Target, the tRNA threonylcarbamoyladenosine biosynthesis protein TsaE from Chloroflexota: MTQNIFNYDITTYDVNDTIKLGELLGKYVDKGDVLLLSGDLGAGKTVFTKGVVTGLGSSDIARSPTFVIVAEYSARIPIYHMDLYRLSESTMFDNMFLEEYIYGNGLCIVEWPNQMSDIFPDYSIKIHIDHIDDVTRKINIQGLDSPHKNLSEKLKKFQV

Starting design, an 82-residue minibinder: DIRAREKLKYRRKLGVEVIREVAEGLGKENNPIYQDFARRAGEARDSAELAAIIKDFRKVAQDASPEHQGKAQYMEGMLLRN

Structure prediction before any mutation:
Amino acid sequence: MTQNIFNYDITTYDVNDTIKLGELLGKYVDKGDVLLLSGDLGAGKTVFTKGVVTGLGSSDIARSPTFVIVAEYSARIPIYHMDLYRLSESTMFDNMFLEEYIYGNGLCIVEWPNQMSDIFPDYSIKIHIDHIDDVTRKINIQGLDSPHKNLSEKLKKFQV
Amino acid sequence: DIRAREKLKYRRKLGVEVIREVAEGLGKENNPIYQDFARRAGEARDSAELAAIIKDFRKVAQDASPEHQGKAQYMEGMLLRN
């Protein structure tokens, strides 16, 4: 086995628990980390992102940056929040300006990451949010265990 | 470290894409010199070597459109800010 992965399924039954899960990620992520958020419109990607931003100690109000592409928040590390929904037919060159964020010295949070290929590192943390009902979400979180061992252990305990 | 390796992997693919796009715009996609530049970019061992390959490529591709010359120049500059 050349690398270990973690893969957790977490069900939240309250919007506050979705925020708390985001806060857990925000507490344990570090400079250079990349969060890839997928899920349908209205699934809770921005709610989850608000949790992450709060967990990093920011007082900024996270909002989807669909029009501007990249928003920056101040916290214990810089937060670069991207929404790639509108970048549907772009090349690697067209998006190379994103390299400075993705491989920069902050946390990169990416909504709609499937709009692009090849730029995201293999150590990215992948988060998929399924809408079940008005308050219930099924959240899958995957990553490489080695660079994120502390986060993986905390996520495992969150399930229990 | 894994971050540096992943960044270089992305940069190699970007270099190959830029070289191939410029070559196609010049009608040189099957030209061995241009193919060699793309191969060397895909095998670059660090960003400095990739930057040197792009710099030499720009000398060969001086007839490229201003748009394509600009892409190669921007990429070289990005690689040197490492």

The site combined a largely hydrophobic helical patch of the target (Met92, Phe93, Met96), acidic residues (Asp94, Glu99, Asp118, Asp122), and a stretch around Gly32, Tyr103 and Tyr123. The binder lay across it with helices 1 and 4. All structures and outcomes here were computed, not measured.

## Trial 1: position 7

With lysine 7 changed to aspartate, the binder was predicted to fall far short of the starting design. The lysine, in helix 1, had rested against target Tyr103, and the variant gave no reliable binding pose. A short acidic side chain probably packed poorly there and may have been repelled by target Glu99.

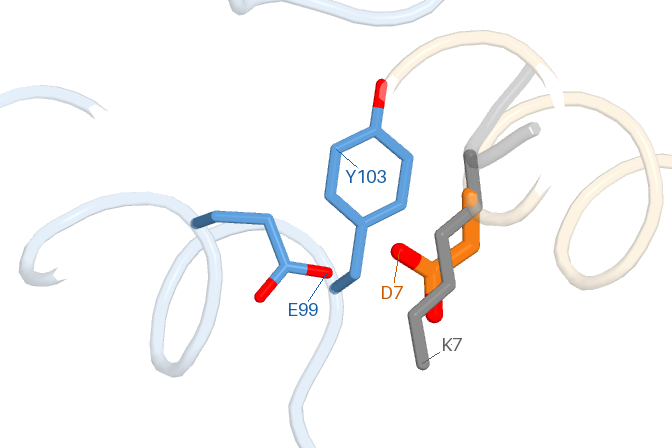
Lysine 7 to aspartate near target Glu99 and Tyr103, with the old side chain gray, the new one orange and target residues blue. Each close-up shows one of several predicted models, with close polar atoms joined by dashes; the text follows the consensus of the predictions, so the two can differ.

## Trial 2: position 10

Tyrosine 10 to isoleucine tended to leave predicted binding alone. This helix 1 position kept its contacts with target Met92 and Ile119 and traded Glu99 for Tyr103. Hydrophobic packing apparently sufficed without an aromatic ring, but the starting design remained the current lead.

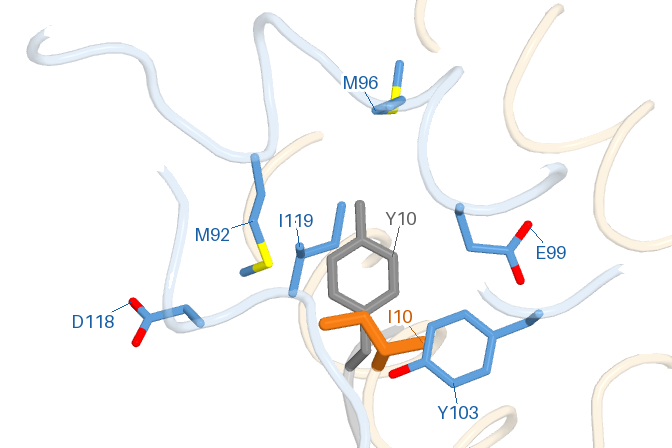
Tyrosine 10 to isoleucine among target Met92, Tyr103 and Ile119.

## Trial 3: position 17

Bearing glutamate 17 to aspartate, the binder was expected to bind about as strongly as the current lead. The shorter helix 1 side chain lost a hydrogen bond to the target Met92 backbone and only grazed that residue. New contacts, including a salt bridge from binder Lys71 to target Asp94, may have compensated.

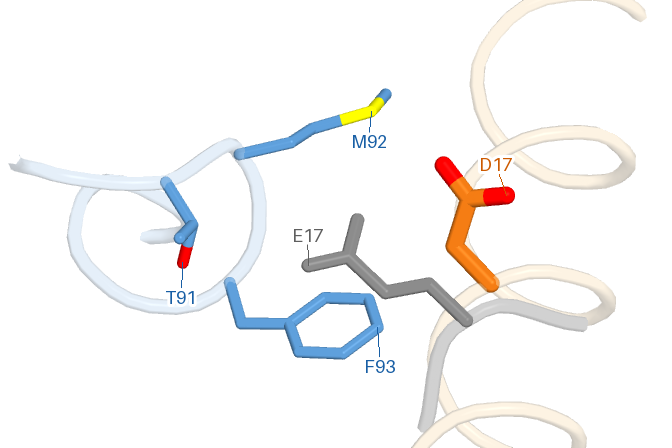
Glutamate 17 to aspartate beside target Thr91, Met92 and Phe93.

## Trial 4: position 40

With arginine 40 changed to glutamine, the binder matched the current lead in the predictions. Neither side chain at this helix 2 position made lasting contact with the target.

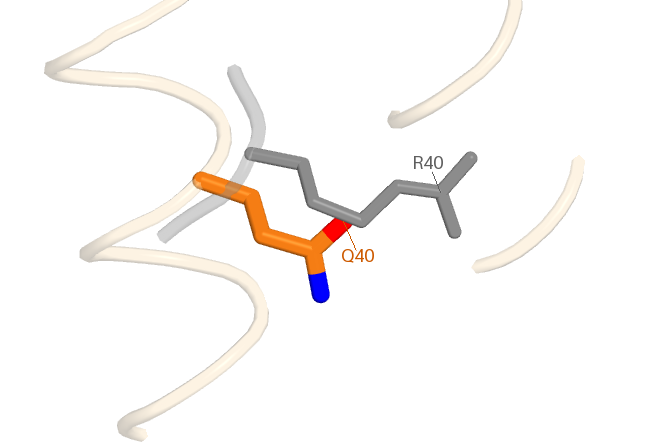
Arginine 40 to glutamine, with no target residue close enough to draw.

## Trial 5: position 14

Leucine 14 to tyrosine tended to worsen predicted binding. The leucine, in helix 1, had sat against target Met92, Phe93 and Met96. Tyrosine kept those contacts and added hydrogen bonds to the backbone of Met92 and Asn95, so lost contacts did not explain the decline. Its bulk or partly buried hydroxyl may have been costly.

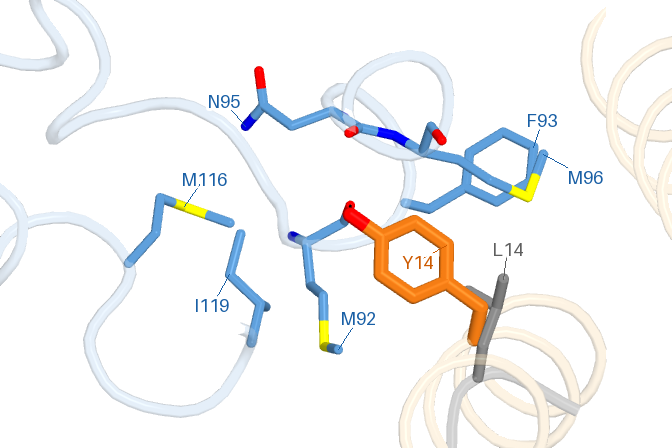
Leucine 14 to tyrosine against target Met92, Phe93, Asn95 and Met96.

## Trial 6: position 2

Bearing isoleucine 2 to phenylalanine, the binder had about the same predicted strength. At the start of helix 1, the ring retained contact with target Tyr123 and also reached Pro147, without evident benefit.

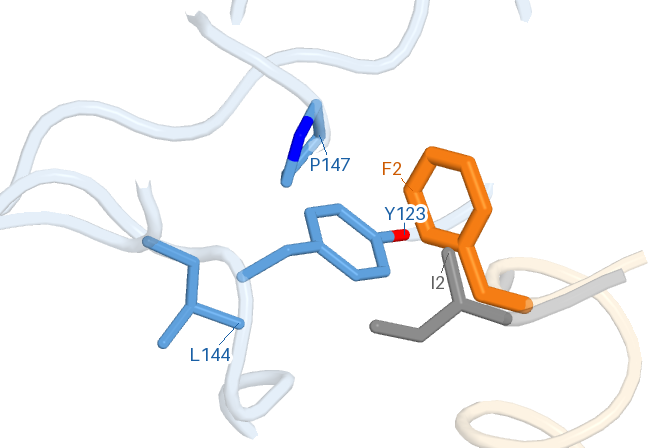
Isoleucine 2 to phenylalanine near target Tyr123, Leu144 and Pro147.

## Trial 7: position 9

With lysine 9 changed to arginine, the modelled binder was level with the current lead. This helix 1 residue exchanged a salt bridge with target Asp122 for hydrogen bonds to the backbone of Asp118 and Phe120, apparently an even trade.

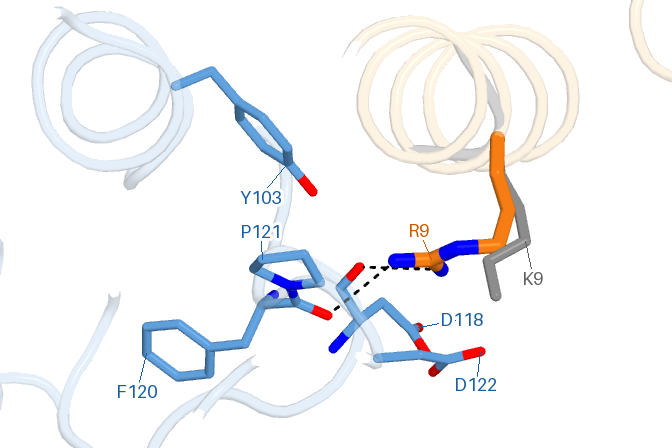
Lysine 9 to arginine near target Asp118, Phe120 and Asp122.

## Trial 8: position 13

Lysine 13 to arginine tended to make little difference to computed binding. Both side chains reached from helix 1 to lie against target Met92. Lysine had formed a salt bridge with target Asp118, whereas arginine leaned on that residue and hydrogen-bonded to its backbone.

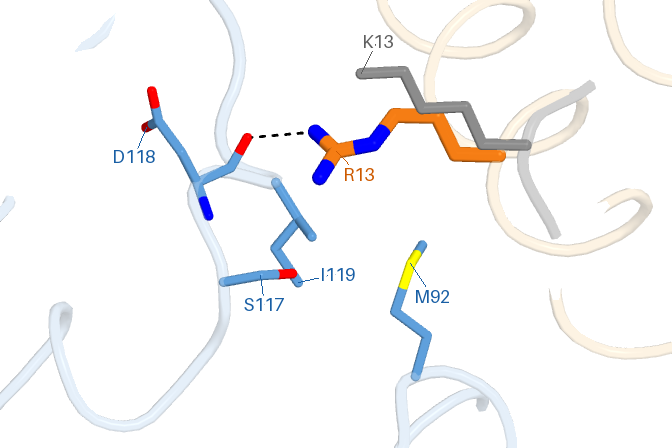
Lysine 13 to arginine beside target Met92 and Asp118.

## Trial 9: positions 3 and 74

Bearing both arginine 3 to glutamate and tyrosine 74 to phenylalanine, the binder was predicted to bind far less strongly, and no dependable pose emerged. Binder Arg3, in helix 1, had touched target Gly32 and Tyr123 and hydrogen-bonded to the backbone of Tyr103 and Gly104. Binder Tyr74, in helix 4, had covered target Phe93 and Met96. Glutamate cannot donate hydrogen bonds as arginine does, making it a plausible cause, but neither substitution was tested alone.

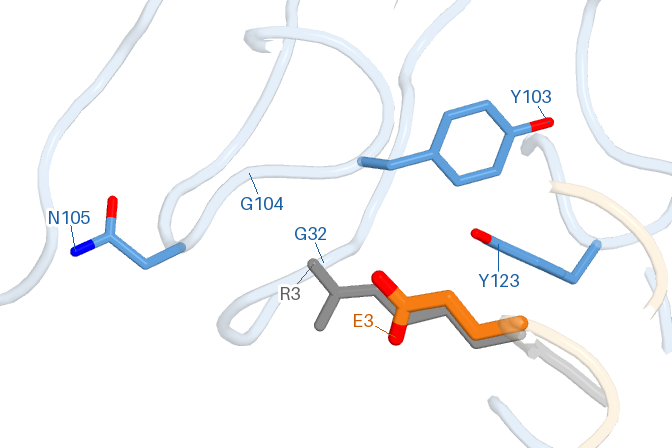
Arginine 3 to glutamate near target Gly32, Tyr103, Gly104 and Tyr123.

## Trial 10: position 81

With arginine 81 changed to lysine, predicted binding matched that of the current lead. The substitution preserved the positive charge in helix 4, and neither side chain engaged the target consistently.

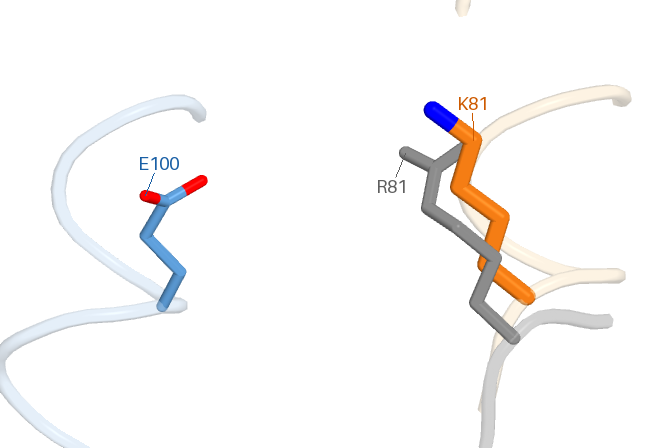
Arginine 81 to lysine near target Glu100.

## Trial 11: position 14

Leucine 14 to glutamine tended to weaken modelled binding. Of leucine's target partners, glutamine kept only Met96, and binder Tyr10, Lys13 and Glu17 also lost their packing against target Met92. Together with the tyrosine result, this suggested a preference for a wholly nonpolar side chain of moderate size.

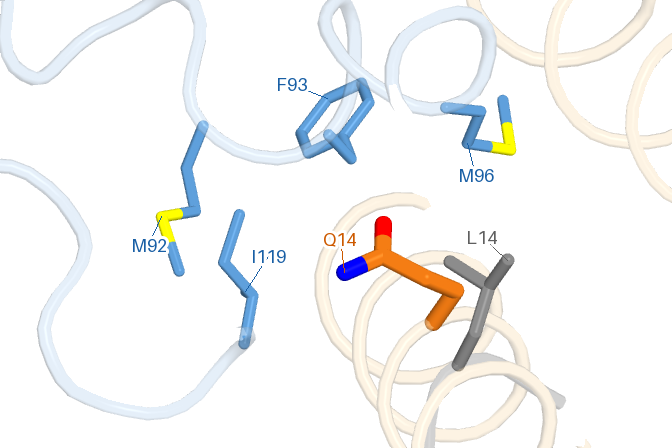
Leucine 14 to glutamine by target Met92, Phe93 and Met96.

## Trial 12: position 11

Bearing arginine 11 to histidine, the binder was predicted to bind more strongly, and it became the current lead. In helix 1, a salt bridge to target Glu99 gave way to a hydrogen bond and packing against the same residue. Binder Glu21 and His68 gained contact with target Phe93 as Leu14 lost it, and binder Lys13 hydrogen-bonded to the target Asp118 backbone. The compact ring may have let the surfaces settle together better.

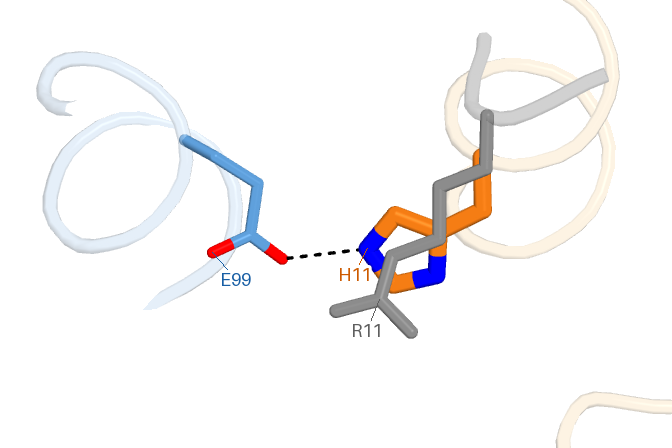
Arginine 11 to histidine beside target Glu99.

## Trial 13: position 58

With arginine 58 changed to methionine, the binder underperformed the current lead in the predictions. This helix 3 position had no stable target contact in either form, so the effect was presumably indirect. Elsewhere, binder Lys13 and Lys71 lost hydrogen bonds to the target backbone and Met78 left target Met96, although Lys7 gained a salt bridge with target Glu99.

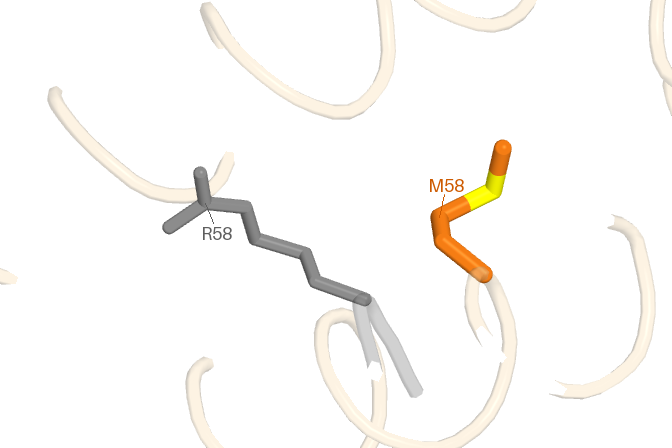
Arginine 58 to methionine, with no target residue within drawing range.

## Trial 14: positions 21 and 68

Glutamate 21 to arginine, together with histidine 68 to tyrosine, tended to improve predicted binding, and both were carried forward. These positions, in helices 1 and 4, touched target Phe93 before and after. Arginine added a hydrogen bond to target Thr91 and a salt bridge with Asp94, while tyrosine offered a larger ring. Either or both could have produced the gain.

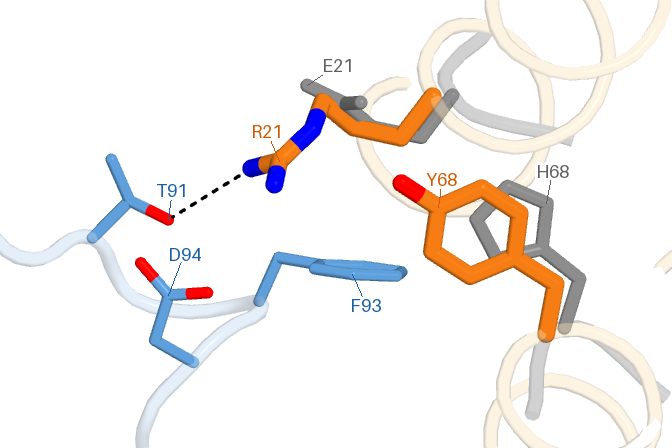
Glutamate 21 to arginine and histidine 68 to tyrosine around target Thr91, Phe93 and Asp94.

## Trial 15: position 21

Bearing arginine 21 to aspartate, the binder was expected to bind much less strongly than the current lead. Arginine's contacts with target Thr91, Phe93 and Asp94 all disappeared, and binder Tyr68 and Lys71 lost interactions with Phe93, although Leu14 regained one. Glutamate had reached that ring, so aspartate's shortness probably mattered alongside any repulsion from Asp94.

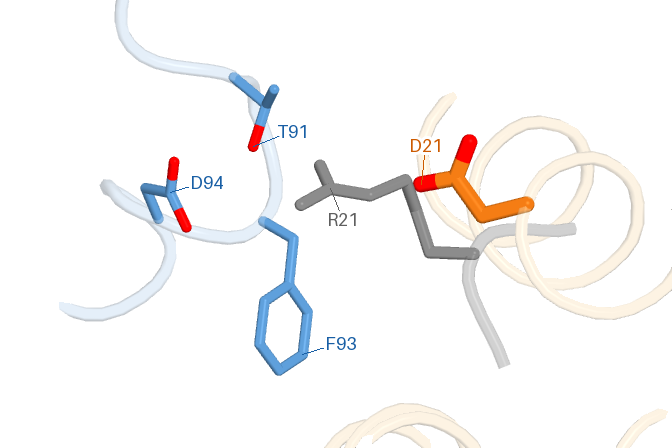
Arginine 21 to aspartate near target Thr91, Phe93 and Asp94.

## Trial 16: position 3

With arginine 3 changed to tyrosine, the modelled binder outperformed the current lead and replaced it. In that lead, arginine had touched target Gly32 and Tyr123, hydrogen-bonded to the Gly32 backbone and formed a salt bridge with Asp33. Tyrosine kept the packing, extended it to Pro147 and hydrogen-bonded to Asp33. Binder Ile2 also reached Pro147, and Lys7 hydrogen-bonded to the target Tyr103 backbone. A broad ring with a hydrogen-bond donor seemed to suit these loops better than a positive charge.

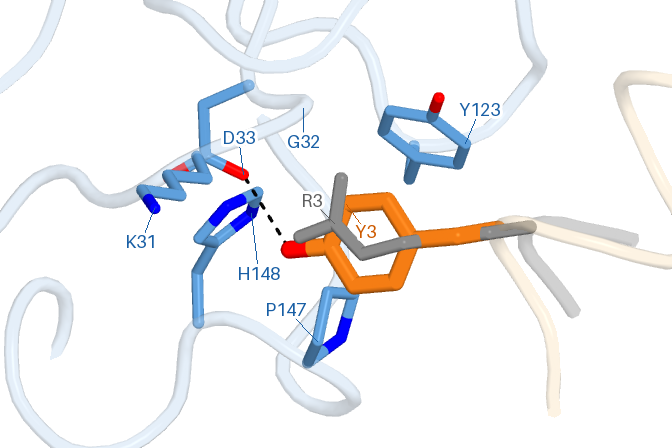
Arginine 3 to tyrosine among target Gly32, Asp33, Tyr123 and Pro147.

## Trial 17: position 13

Lysine 13 to leucine tended to leave predicted binding unchanged and was not kept. Leucine stayed against target Met92 but could not hydrogen-bond to the Asp118 backbone. Since lysine, arginine and leucine fared alike, the polar contact appeared dispensable.

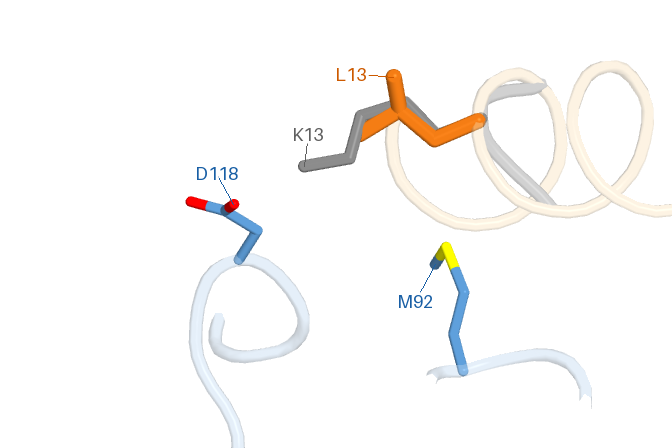
Lysine 13 to leucine beside target Met92 and Asp118.

## The final design and what the target favored

The best design overall came from trial 16: DIYAREKLKYHRKLGVEVIRRVAEGLGKENNPIYQDFARRAGEARDSAELAAIIKDFRKVAQDASPEYQGKAQYMEGMLLRN

It carried arginine 3 to tyrosine, arginine 11 to histidine, glutamate 21 to arginine and histidine 68 to tyrosine. It was predicted to bind far better than the starting design, with a confidently modelled interface.

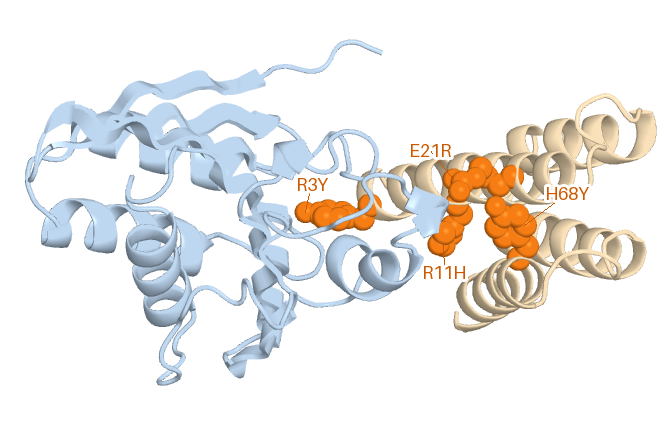
The final complex, with the target pale blue, the binder pale orange and side chains that differ from the start as orange spheres.

The predictions favored covering target Met92, Phe93 and Met96 with leucine at binder position 14, a hydrophobic residue at 10, and a long arginine at 21 paired with tyrosine at 68. Binder Arg21 retained only its Phe93 packing in the final model, so its polar contacts were less certain. Binder Lys71, Tyr74 and Met78 completed the cover, though none was varied alone.

Further along the site, the models favored binder Tyr3 against target Gly32, Asp33, Tyr123 and Pro147, Lys7 against target Tyr103, and His11 against target Glu99. At positions 3 and 11, a ring able to hydrogen-bond did better than a salt-bridging arginine. Binder positions 2, 9, 13, 17, 40 and 81 tolerated the substitutions tried.

The predictions argued against aspartate at binder position 7 or 21, tyrosine or glutamine at 14, glutamate at 3 combined with phenylalanine at 74, and methionine at 58, even though that position lay outside the interface.